Researcher: The target is the SEP domain of UBX domain-containing protein 2 from Caenorhabditis elegans.

Target sequence: TISLTLHLWSDGLSIEDGPLMSRQDPRTIEFLESVGKGEIPPSLVQQYPGKEIDFKVNRHHEEYV

Starting minibinder: SATAAEVVLELFDWFAAVARARGNRRTLRAVLRHRRRFERRYGDAFSTDFELTFRLRRDARGRPLLIFQIRDGGRTVDFRISLYDNQ

All structures and outcomes here are predictions from models, untested by experiment.

What happens in the first step, with F15D and R57K in the binder?

Modeller: The modelled interface deteriorates sharply. F15, in the binder's first helix, lies against target L32, V35 and G36, whereas aspartate finds no steady partner. On the first strand, K57 keeps the salt bridge to target E52 but loses arginine's bridge to D54 and its hydrogen bond to the I53 backbone. A charge facing a nonpolar patch is probably costly, though either mutation could contribute. The start remains the working design.

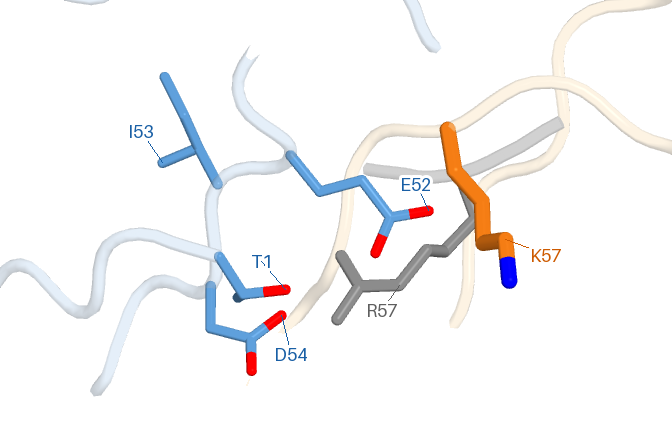
R57K beside target T1, E52, I53 and D54, with the old side chain gray, the new one orange and target residues blue. Throughout, dashed lines are the polar contacts of just the one model drawn; the discussion ignores those that don't recur across predictions.

Researcher: What about F15S, together with N24M in a binder loop?

Modeller: Here the modelled interface deteriorates, so neither is kept. Serine only grazes target L32, and binder W14 loses touch with target R23 and L32. M24 reaches target L32 and E33, but that apparently cannot make up for leaving the patch under position 15 uncovered.

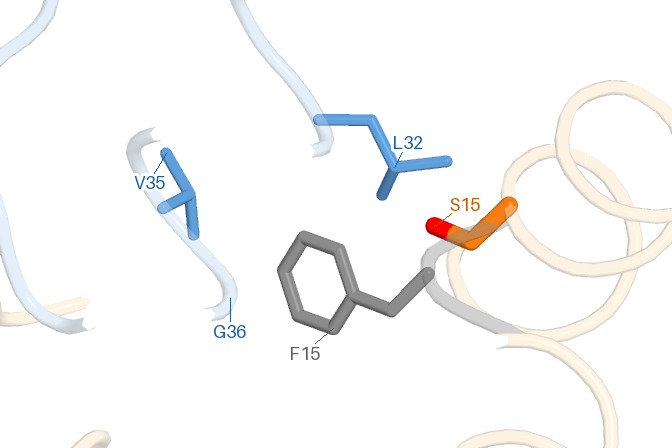
F15S with target L32, V35 and G36.

Researcher: How do V7D and E10Q fare in the first helix?

Modeller: They leave the modelled interface about level and are not carried forward. Both positions face target R59. D7 gains a salt bridge to it, while Q10 replaces glutamate's bridge with a hydrogen bond and side-chain contact. The negative charge effectively moves one helical turn, which may explain the even result.

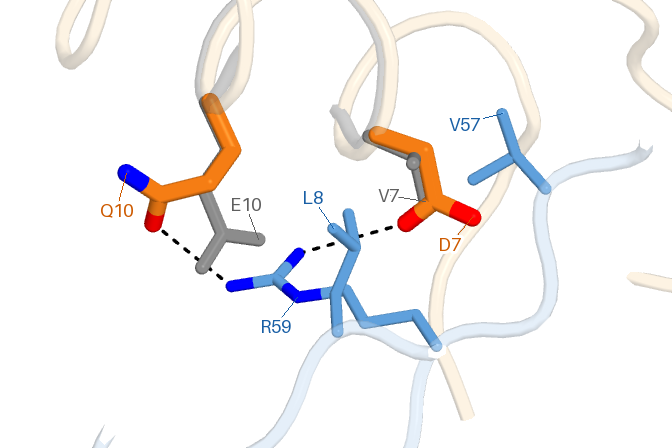
V7D and E10Q near target L8, V57 and R59.

Researcher: And F15Q with V18A, further along that helix?

Modeller: There is little change in the modelled interface, and the working design stays. Of phenylalanine's target partners, Q15 retains only G36. A18 touches target I29 and L32, where valine touched L32 and E33. Binder A21 and R22 also reach I29, and binder N24 hydrogen-bonds to E33. Gains around the alanine may offset losses at position 15.

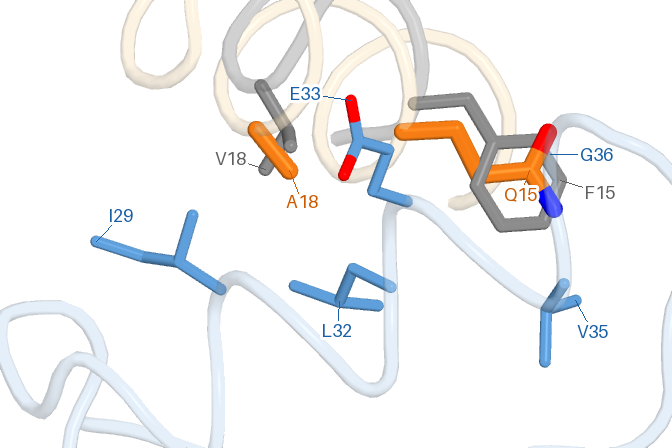
F15Q and V18A with target I29, L32, E33, V35 and G36.

Researcher: What comes of W14L in the first helix and R55K in the first strand?

Modeller: The modelled interface improves, and both enter the working design. Tryptophan contacts target G12, L13, R23 and L32, while leucine keeps just L32. K55 stays beside target D54 without arginine's salt bridge, and binder R22 gains contact with target I29. Since contacts are mostly lost, they do not readily explain the improvement, and neither mutation can be credited alone.

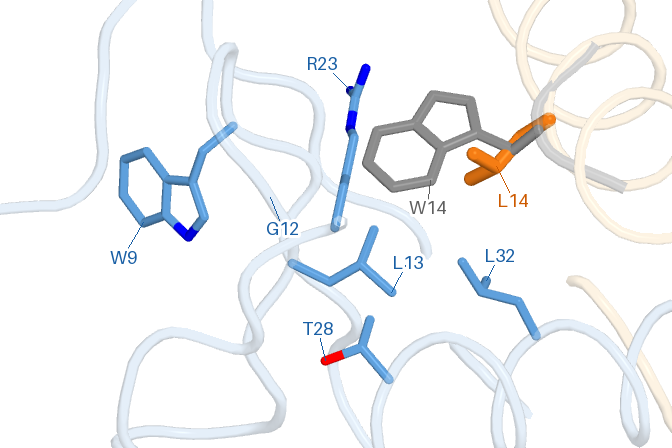
W14L among target W9, G12, L13, R23, T28 and L32.

Researcher: On that background, what do A2P and V18A do?

Modeller: This step improves the modelled interface slightly, and both are carried forward. P2, in the binder's opening loop, touches target R59 as alanine did. A18 adds target I29 to valine's contacts with L32 and E33. Once more, binder A21 meets I29 and binder N24 hydrogen-bonds to E33. That recurrence suggests a small side chain lets the helices settle together, although proline may share the credit.

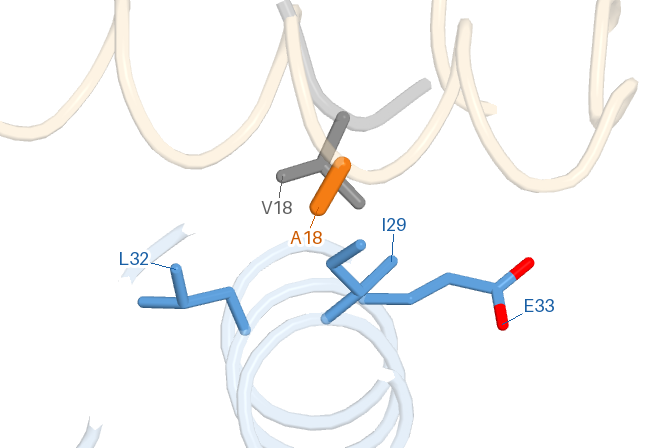
V18A facing target I29, L32 and E33.

Researcher: Suppose the binder takes T27R in its second helix, along with R57Q.

Modeller: The modelled interface deteriorates, and the pair is dropped. Q57 has no lasting target contact, giving up the salt bridges to E52 and D54 and the hydrogen bond to the I53 backbone. R27 touches target K37 as threonine did, but brings like charges together. Losing the partner for the acidic strand is a plausible cause, though it is not isolated.

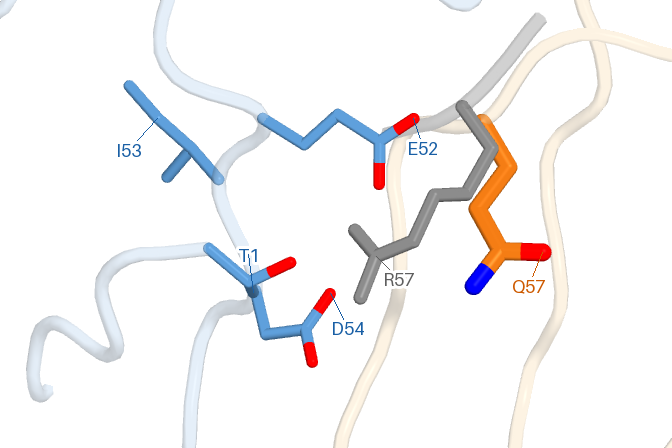
R57Q beside target T1, E52, I53 and D54.

Researcher: What is the outcome of F15L with T27L?

Modeller: The modelled interface holds about steady, so the working design is unaltered. L15 covers target L32, V35 and G36 just as phenylalanine does, suggesting that an aromatic ring is dispensable. L27 extends beyond target K37 to E33 and G36, while binder L14 loses target L32 and binder A18 loses E33.

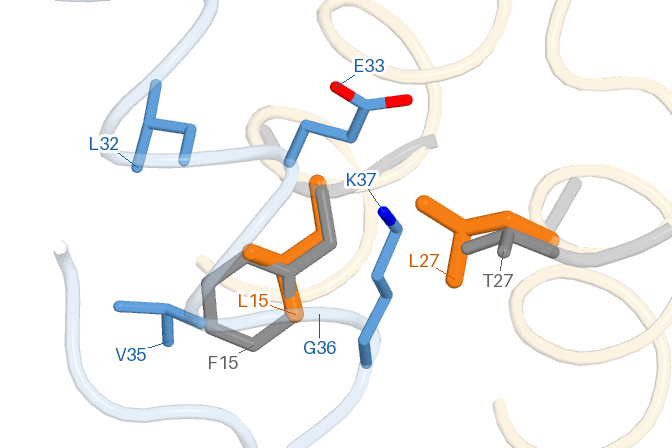
F15L and T27L with target L32, E33, V35, G36 and K37.

Researcher: And R22Y in the first helix, paired with L56N in the first strand?

Modeller: With these the modelled interface deteriorates, and neither stays. L56 nestles among target V35, G38, I40 and F55. Asparagine preserves the backbone hydrogen bond to target I53 but loses that packing, as might be expected of a polar group in nonpolar surroundings. Y22 rests against target E30 and E33 without arginine's salt bridge to E33. Either loss could matter, and new salt bridges elsewhere do not appear to compensate.

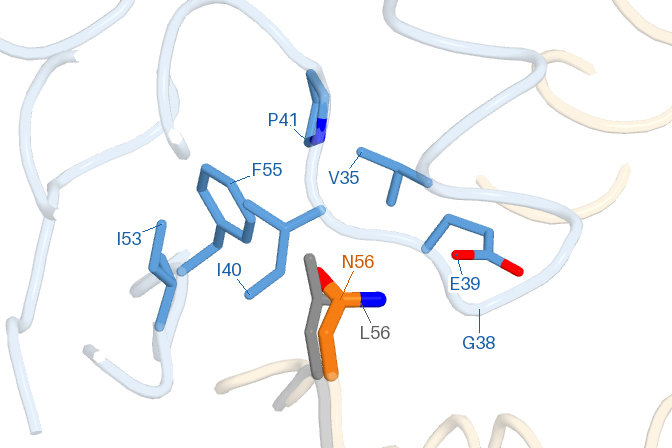
L56N among target V35, G38, E39, I40, P41, I53 and F55.

Researcher: What does F54V do by itself?

Modeller: It improves the modelled interface slightly and joins the working design. In the binder's first strand, phenylalanine contacts target L6, V35, F55 and V57. Valine keeps only the backbone hydrogen bond to F55. Meanwhile binder L66 gains target G36, and binder L56 loses target V35. Valine's preference for strands might support the backbone pairing, but the contacts alone do not account for the gain.

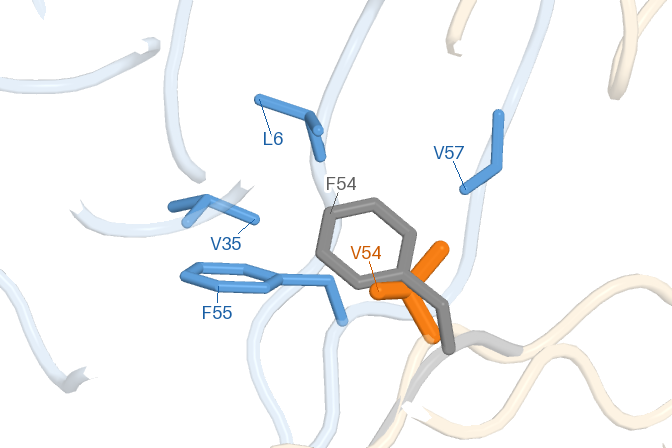
F54V near target L6, V35, F55 and V57.

Researcher: How about T27L with the loop mutation L83I?

Modeller: The modelled interface is essentially unchanged, and neither is adopted. I83 lies against target K37 as leucine did, and L27 adds target E33 while keeping K37. Binder Y84 also reaches K37, but extra contact with these charged residues brings no evident benefit.

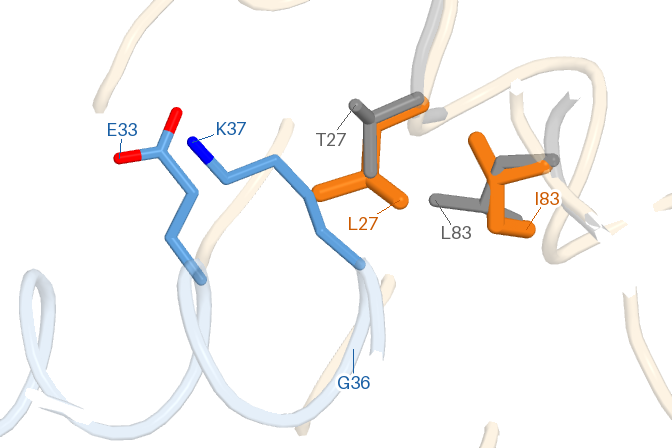
T27L and L83I with target E33, G36 and K37.

Researcher: Back in the first helix, what about E10Y?

Modeller: It makes no appreciable difference to the modelled interface, so E10 stays. Tyrosine exchanges the salt bridge to target R59 for packing against target L8 and R59. Together with the earlier glutamine variant, this suggests that the position accepts several kinds of interaction.

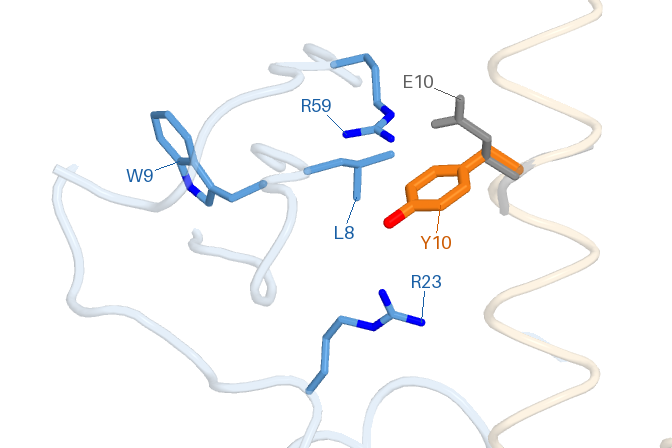
E10Y beside target L8, W9, R23 and R59.

Researcher: And if T27L comes with L83K?

Modeller: The modelled interface comes out much the same, and the pair is left aside. L27 again touches target E33 and K37, while K83 loses leucine's contact with K37 and finds no stable replacement. That loop contact therefore seems to contribute little.

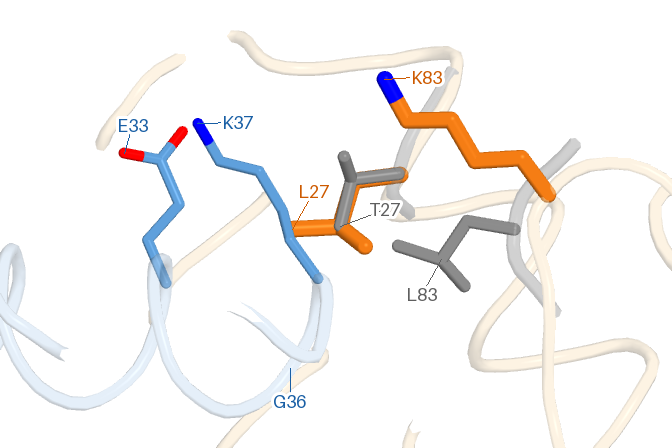
T27L and L83K near target E33, G36 and K37.

Researcher: What happens with K55H in the first strand?

Modeller: The modelled interface neither improves nor deteriorates noticeably, and K55 is retained. Lysine only brushes target I53 and D54, whereas histidine sits against D54 and hydrogen-bonds to it. Elsewhere, binder P2 loses target R59 and binder L66 loses target G36. Across arginine, lysine and histidine, a closer tie to D54 shows no clear advantage.

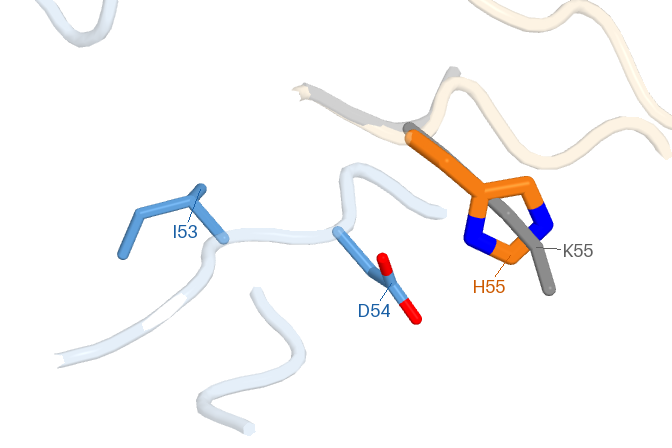
K55H with target I53 and D54.

Researcher: Which variant ranks highest overall?

Modeller: The working design carrying A2P, W14L, V18A, F54V and R55K. Its modelled interface improves greatly over the start and is predicted with confidence.

Final sequence: SPTAAEVVLELFDLFAAAARARGNRRTLRAVLRHRRRFERRYGDAFSTDFELTVKLRRDARGRPLLIFQIRDGGRTVDFRISLYDNQ

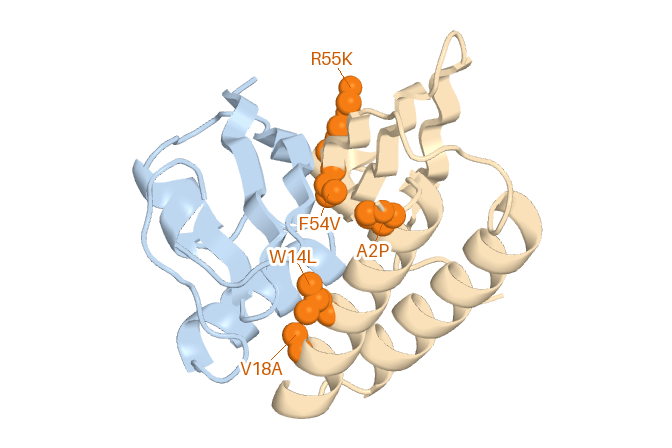
The whole final complex, with the target pale blue, the binder pale orange and side chains that differ from the start as orange spheres.

Researcher: What does this target want from a binder?

Modeller: The predictions favor a strand and a helix working together. Binder positions 52, 54 and 56 pair through their backbones with target V57, F55 and I53. Valine is slightly preferred to phenylalanine at 54, leucine at 56 covers the nonpolar surface at target I40 and F55, and arginine at 57 engages acidic E52 and D54.

Along the helix, they favor phenylalanine or leucine at 15 over target L32, V35 and G36, with leucine at 14, a small alanine at 18 near target I29, and arginine at 22 opposite target E33. Binder positions 10, 55 and 83 look more permissive.

The changes to avoid are aspartate or serine at 15, asparagine at 56, and giving up the arginines at 22 and 57. Most of these preferences are inferred from paired mutations, so each residue's own share remains uncertain.